Designing a minibinder for a DUF3168 protein

How do you grip a surface where greasy side chains sit among charges and exposed backbone? A binder has to cover the nonpolar patches while offering partners to the polar groups it cuts off from water. That is the problem at this site on a DUF3168 domain-containing protein from Actinomycetes, where strands are flanked by a helix and loops.

The target sequence, possibly one domain of the protein: MAATPRANSELVAVAWLQGAAGMEAGQVATTLPSDQAAWEANGFVQVPMIVGGTPQLHYALREPVVQVDAWAVNRNSGKPPWGKAASLMELIVAATYDTARMQRTLILPSGYPQARVMTAHFITEPRRIPADDASCARYSADLALHWITL

The starting minibinder, which has four strands: MRFRRRRILKQRIQLTPNGLLLYTVIYVDEDGELWELIYARTPDGKESAYIANSKTDTPIEVEVR

The predicted pose of the binder on its target:
């Protein structure tokens, strides 16, 4: 029996979100790119932290709550593009109602066992989070996952 | 999988607001080994189940019936 360290919940959340309908390659990560040109066209989905859940060190099921941020920017404007950020968040909300996204094997970065998200649902409504940059809009919500390593 | 001669220590049924069912059982088998059963079902009937030994943390898919 080989002991391979499982991925962390942030990586699993990123992989799950990246597979949502309408999500472009490279649009989801734990760190927001500092170069806004990289995500101005399509926005960006960030998983910056785990905000809750029950640690289960001795059992297979993991039950994190992760923060999900949908970002948009209009570099030529001093007005945050709230509509773009909200629309991006709505794609993520729709993914939690897409049963094809549940119980599906997720491909993780090299060296990690595969994972499967058994359930996903939001426990907060999306809300605006003001940013220091007047050109940026961010919607945030908390996503509860139940996932297993394979 | 047989549940005969197993002792259930904990079980939990969760129905998420978006209609996902999760059922988990922690039980002890005849040899005193601790197991976790994980069952999930979507609103359209897609389901799967897994068991994991507490020592290995690597689930094995089992038939749902």
């Amino acid at each position: 029996m080989a002991a391979t360290p499982r991925a962390n919940s942030e990586l699993v959340a990123v992989a799950w979100l990246q597979g949502a309908a309408g999500m472009e390659a490279g649009q989801v990560a734990t760190t927001l790119p500092s170069d806004q040109a990289a995500w101005e066209a399509n926005g960006f989905v960030q998983v910056p932290m785990i905000v809750g859940g029950t640690p289960q060190l001795h059992y297979a099921l993991r039950e994190p709550v992760v923060q999900v941020d949908a970002w948009a920017v209009n570099r030529n404007s001093g007005k945050p593009p709230w509509g773009k950020a909200a629309s991006l968040m709505e794609l993520i909300v729709a993914a939690t109602y897409d049963t094809a996204r549940m119980q599906r094997t997720l491909i993780l970065p090299s060296g990690y066992p595969q994972a499967r998200v058994m359930t996903a649902h939001f426990i907060t409504e999306p809300r605006r989070i003001p940013a220091d940059d007047a050109s940026c809009a961010r919607y945030s919500a908390d996503l509860a996952l139940h996932w297993i390593t394979l | 999988m047989r549940f005969r001669r197993r002792r259930i220590l904990k079980q939990r049924i969760q129905l998420t607001p978006n209609g996902l069912l999760l059922y988990t059982v922690i039980y002890v088998d005849e040899d005193g080994e601790l197991w976790e059963l994980i069952y999930a079902r979507t609103p359209d009937g897609k389901e799967s189940a897994y068991i994991a030994n507490s020592k290995t943390d690597t689930p094995i898919e089992v038939e749902v019936r």

Every structure and binding outcome here comes from prediction, and none has been measured. Each mutant is made from the best design so far and compared with it, and replacements are always in the binder.

1. The first mutant changes F to R at position 3, E to L at 36, D to T at 57 and I to V at 60. Of these, only E36 is well engaged, resting on target Y59 and hydrogen-bonding to the A60 backbone. Predicted affinity is severely compromised. L36 meets target H58, A60 and L61, but the binder shifts and loses packing at target H121. Leucine cannot replace the hydrogen bond, which may contribute.

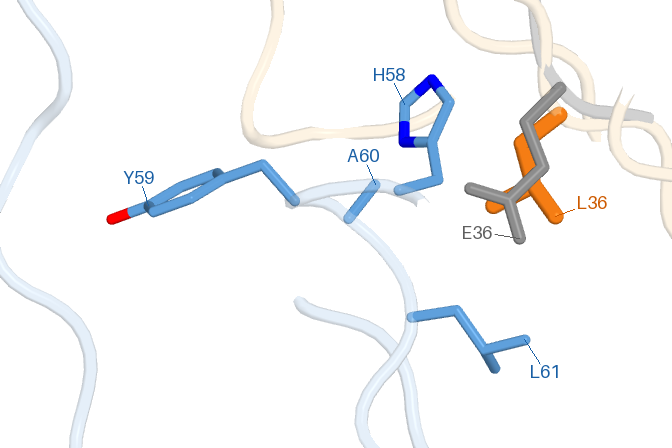
E to L at position 36 beside target H58, Y59, A60 and L61, with the old side chain gray, the new one orange and target residues blue. Only one of the repeated predictions is pictured each time, with dashes for its possible hydrogen bonds; the text follows the consensus of the predictions, so the two can differ.

2. This mutant changes L to M at position 21, L to S at 22, I to S at 26 and E to D at 61. L22 lies against target T119 and H146, while the others only graze the surface. The computed outcome is a steep decline. No reliable binding arrangement emerges, perhaps because the serines strip nonpolar surface from the binder's second strand.

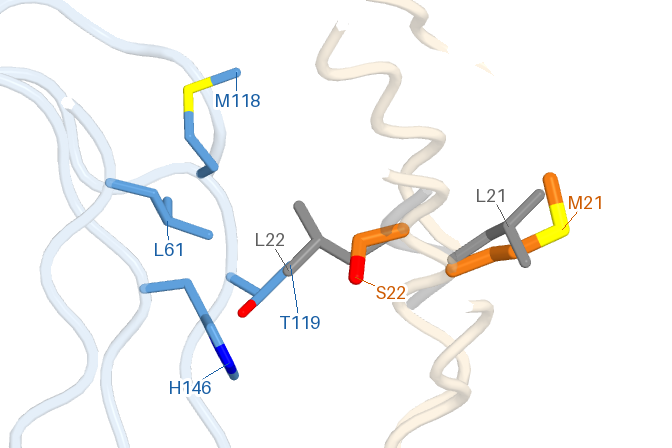
L to S at position 22 and L to M at 21, overlaid on the earlier pose near target T119 and H146.

3. Next come R to M at position 12, L to F at 22, L to R at 34 and A to V at 52. R12 forms a salt bridge with target E63, and L34 touches target Y59. For predicted binding, the set is detrimental. F22 reaches target L61 and M118, but M12 and R34 find no lasting partner and binder E36 loses its hydrogen bond. Those losses probably outweigh the added packing.

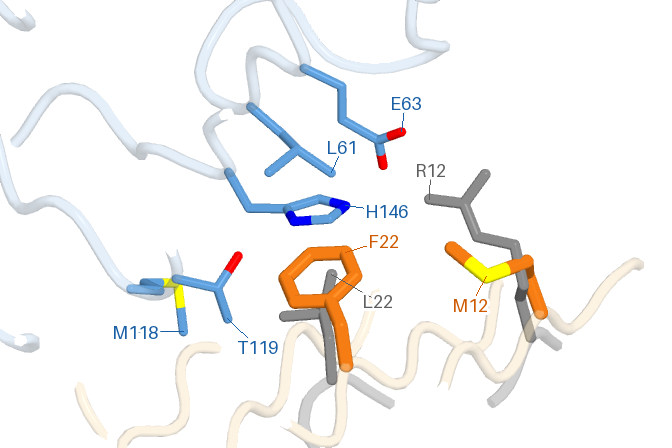
L to F at position 22 and R to M at 12, with target L61, E63 and H146.

4. Here we have L to S at position 20, I to E at 26, E to D at 36 and D to G at 57. L20 covers target M102 and T119, and E36 holds the target's A60 backbone. Modelled binding deteriorates sharply. The binder cannot be placed with confidence, and both the lost leucine and the shortened acid are plausible causes.

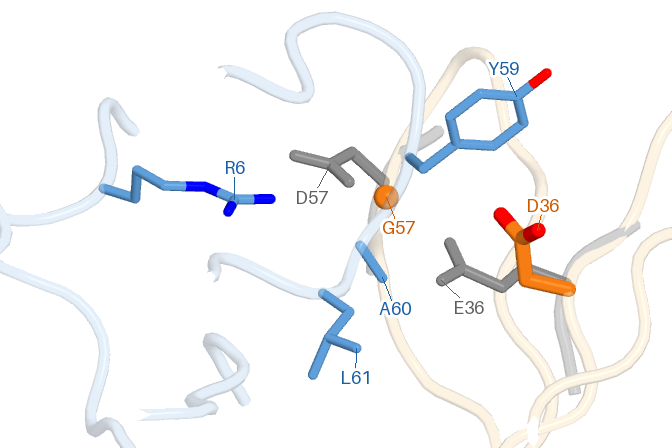
E to D at position 36 and D to G at 57, overlaid on the earlier pose near target R6, Y59 and A60.

5. L to S at position 20 returns, with E to R at 36, A to Y at 40 and Y to I at 50. A40 and Y50 both touch target M118, and Y50 hydrogen-bonds to target R116. This sequence is predicted to bind more loosely. In a shifted pose, R36 takes over target E63 from binder R12, I50 loses target R116, and S20 hardly reaches the surface. Any of these could contribute.

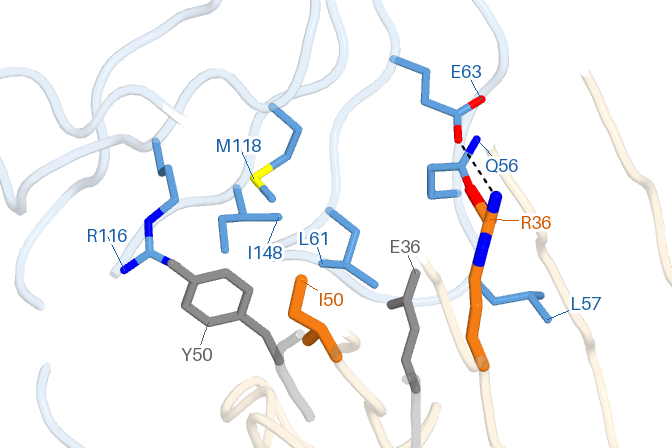
E to R at position 36 and Y to I at 50, with target E63, R116 and M118.

6. A single replacement, L to R at position 20, alters the side chain covering target M102 and T119. Expected affinity: greatly worsened. No convincing complex forms, suggesting that a long, charged side chain is a poor fit for this partly nonpolar patch.

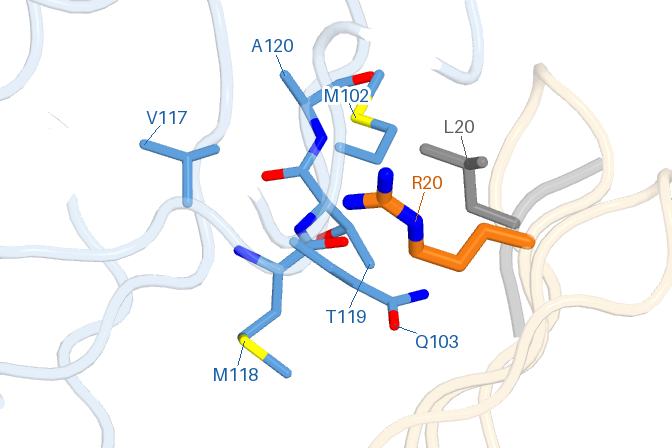
L to R at position 20, overlaid on the earlier pose near target M102 and T119.

7. This mutant combines L to F at position 22, A to L at 40, K to R at 46 and S to T at 54. L22 and A40 rest on the target's strands, while K46 hydrogen-bonds with target M102 and Q103. Predicted affinity is compromised. R46 bonds to the target's T99 backbone instead, and F22 and L40 both meet target M118. Crowding there, or the rerouted bonds, may be responsible.

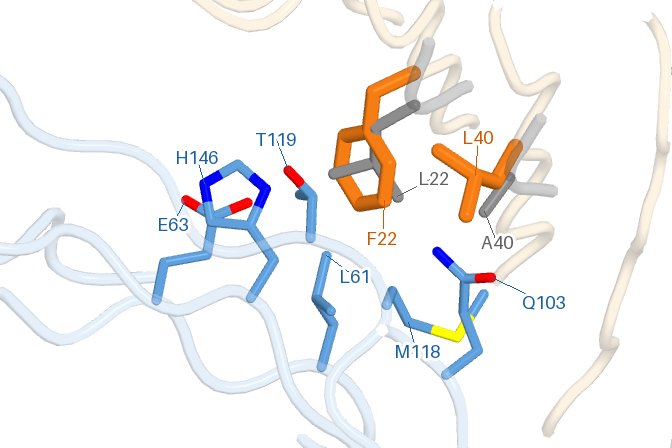
L to F at position 22 and A to L at 40, with target Q103, M118 and H146.

8. The replacements are T to A at position 24, I to R at 38, A to Y at 40 and S to K at 48. I38 sits against target L61, while A40 and S48 contact target Q103. The computed outcome is a large decline, with no dependable pose. Mutant 5 still docks with Y40, so suspicion leans toward the new charges, though nothing isolates them.

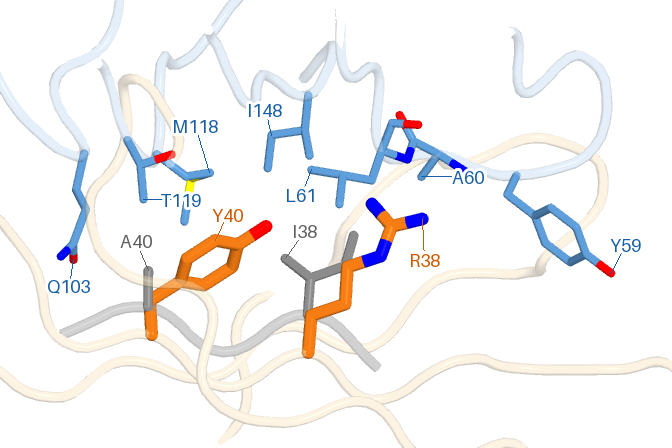
I to R at position 38 and A to Y at 40, overlaid on the earlier pose near target L61, Q103 and M118.

9. P to I at position 17 replaces a loop proline that leans on target H121. For predicted binding, this is highly detrimental. I17 touches target Y97 instead, and neighboring binder N18 also loses target H121. Proline's rigid ring probably helps shape this turn.

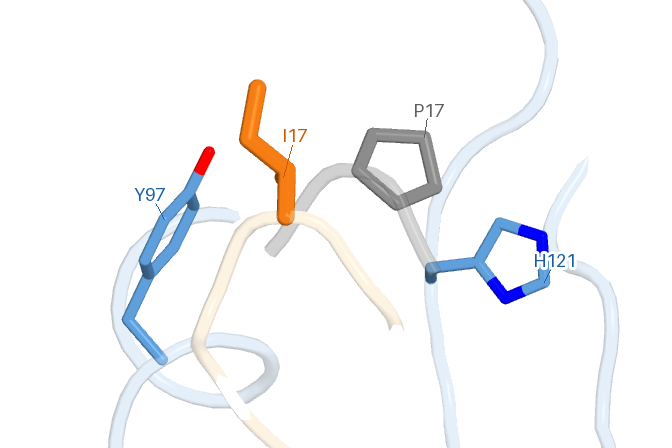
P to I at position 17, with target Y97 and H121.

10. P to A at position 59 replaces another loop proline, which leans on target I148. Modelled binding improves, and this mutant becomes the best design so far. A59 makes a backbone-to-backbone hydrogen bond with target T149, and binder D57 settles against target R6. Alanine has the backbone NH that proline lacks, and more freedom, which may let the loop pair with the target's strand.

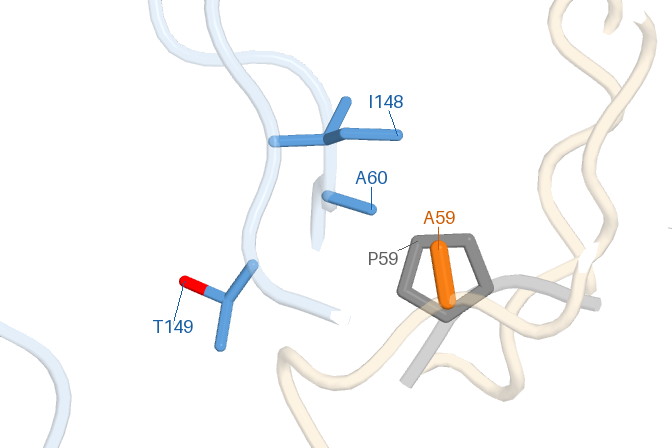
P to A at position 59, with target I148 and T149.

11. With A59 in place, K to A at position 55 trims a loop lysine that only brushes target M1. The sequence is predicted to bind more loosely. A55 has no stable contact, and binder contacts with target T99, M102 and Q103 slip. The local contacts do not explain why.

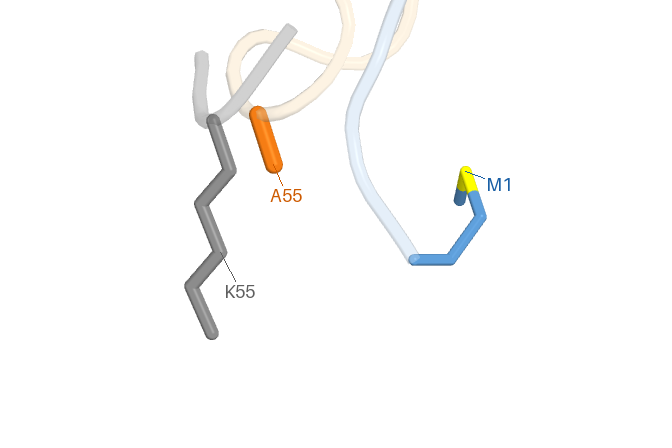
K to A at position 55, with target M1.

12. N to I at position 53 changes a fourth-strand residue with no persistent target contact. Expected affinity: much worse. I53 has no partner either, and the contacts lost in mutant 11 slip again. An indirect effect on the binder's shape is possible.

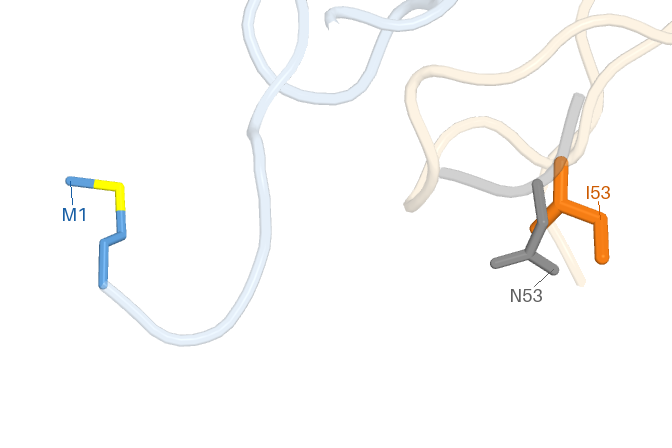
N to I at position 53, with target M1.

13. This mutant carries R to L at position 12, N to S at 18, K to G at 46 and Y to F at 50. In order, the originals bond to target E63, the T96 and A120 backbone, Q103 and R116. Predicted affinity is badly compromised. All those bonds vanish, although F50 keeps the tyrosine's packing. The polar links appear to matter, at least collectively.

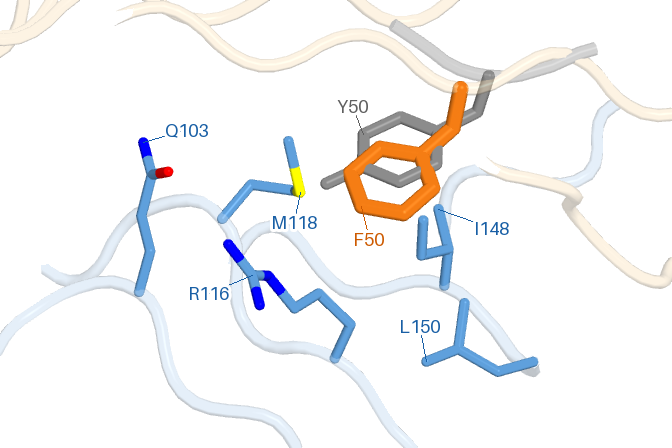
Y to F at position 50, with target R116, M118, I148 and L150.

14. N to D at position 53 puts a charge where asparagine makes no regular target contact. The computed outcome is essentially no change, so N53 stays. D53 is also unpartnered. Set beside isoleucine, it suggests that this position prefers something small and polar.

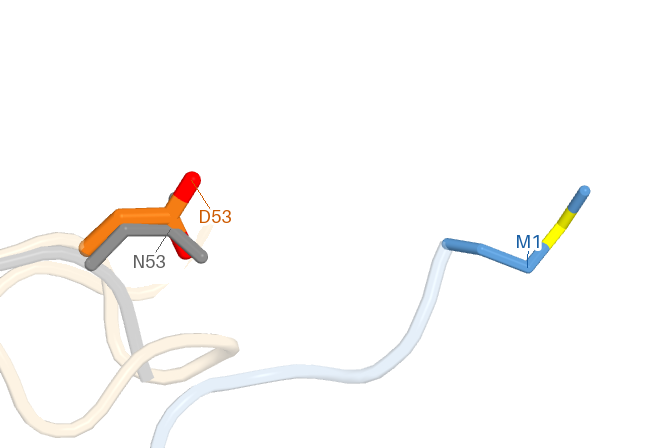
N to D at position 53, with target M1.

15. Next are P to D at position 17, N to Q at 18, T to D at 42 and D to S at 44. The originals cover the target's helix and nearby M102 and H121. For predicted binding, the combination is strongly detrimental. Q18 keeps the bond to target T96 but loses A120 and T119, and the other new residues scarcely touch. The damage may be shared, since replacing P17 alone is costly in mutant 9.

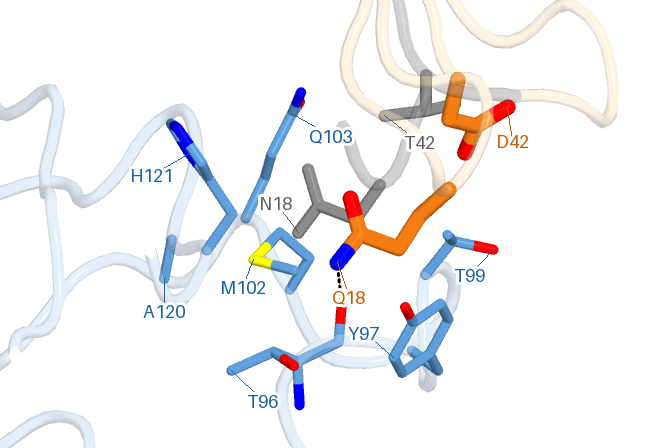
N to Q at position 18 and T to D at 42, with target T96, T99, M102 and A120.

16. S to H at position 54 enlarges a loop residue that has no settled contact. Modelled binding persists about unchanged, and the replacement is not kept. H54 reaches target H58 while binder D44 leaves target T99, possibly an even trade.

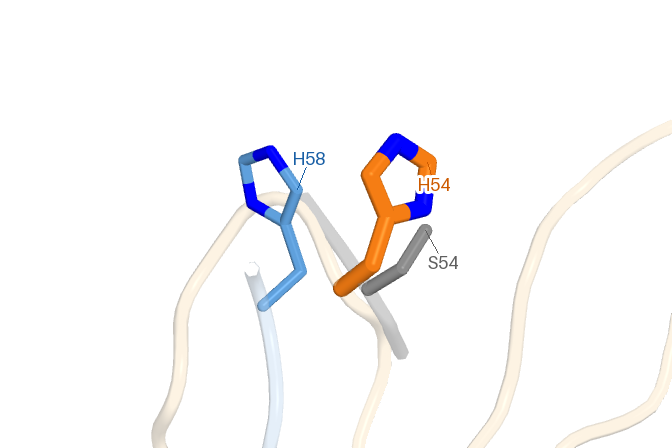
S to H at position 54, with target H58.

17. This mutant changes Y to F at position 27, S to Q at 54, D to G at 57 and T to I at 58. Y27 and S54 lack target partners, D57 forms a salt bridge with target R6, and T58 touches target L150. The sequence is predicted to bind more tightly and becomes the best design so far. Q54 hydrogen-bonds to the target's L57 backbone, G57 holds target R6 through its own backbone, and I58 nestles against target R6, T149 and L150. F27 remains unengaged. The loop probably fits better, but no single replacement can take the credit.

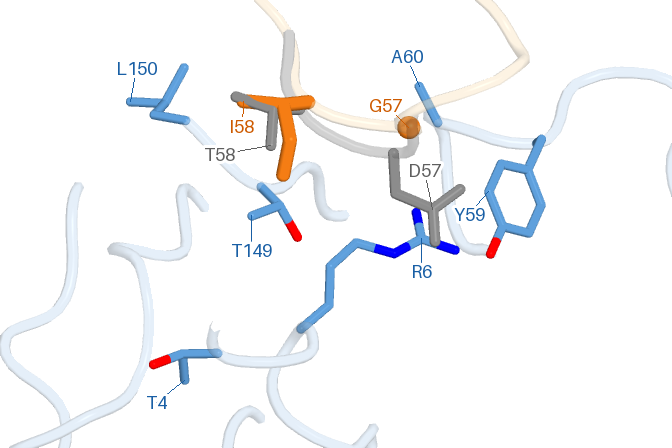
D to G at position 57 and T to I at 58, with target R6, T149 and L150.

18. L to E at position 34 changes a third-strand leucine that by now has no consistent target contact. Expected affinity: roughly maintained, so L34 stays. E34 finds no partner either, which may be why its charge is tolerated.

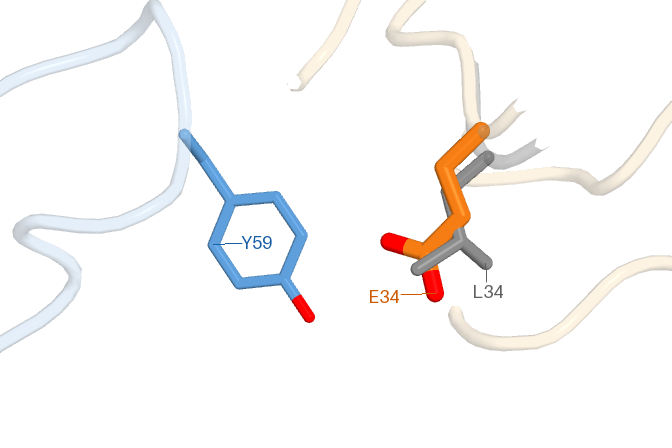
L to E at position 34, with target Y59.

The overall best is mutant 17, predicted to bind far better than the start. It carries Y to F at position 27, S to Q at 54, D to G at 57, T to I at 58 and P to A at 59.

Its sequence: MRFRRRRILKQRIQLTPNGLLLYTVIFVDEDGELWELIYARTPDGKESAYIANQKTGIAIEVEVR

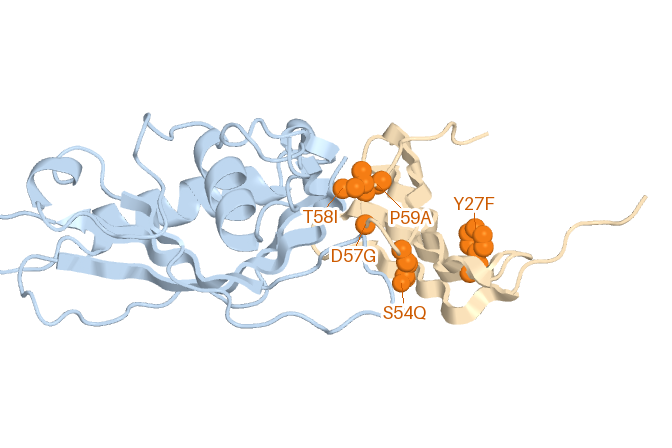
The final complex, with the target pale blue, the binder pale orange and side chains that differ from the start as orange spheres.

So what does this target want? The predictions favor a moderately sized nonpolar center, with binder L20 on target M102, M118 and T119, L22 on target H146, and I38 on target L61. Around it they favor matched polar partners: R12 for target E63, E36 for the backbone around target A60, K46 and S48 for target Q103, and Y50 for target R116. At the target's helix, they favor a turn with rigid P17 and hydrogen-bonding N18. In the binder's last loop, they favor Q54, nonpolar I58, and small residues at 57 and 59 that bond through their backbones.

The clearest things to avoid, each tested alone, are arginine at binder position 20, isoleucine at 17 or 53, and alanine at 55. The combined mutants also argue, less directly, against adding bulk or charge to the center and against stripping polar bonds from its rim.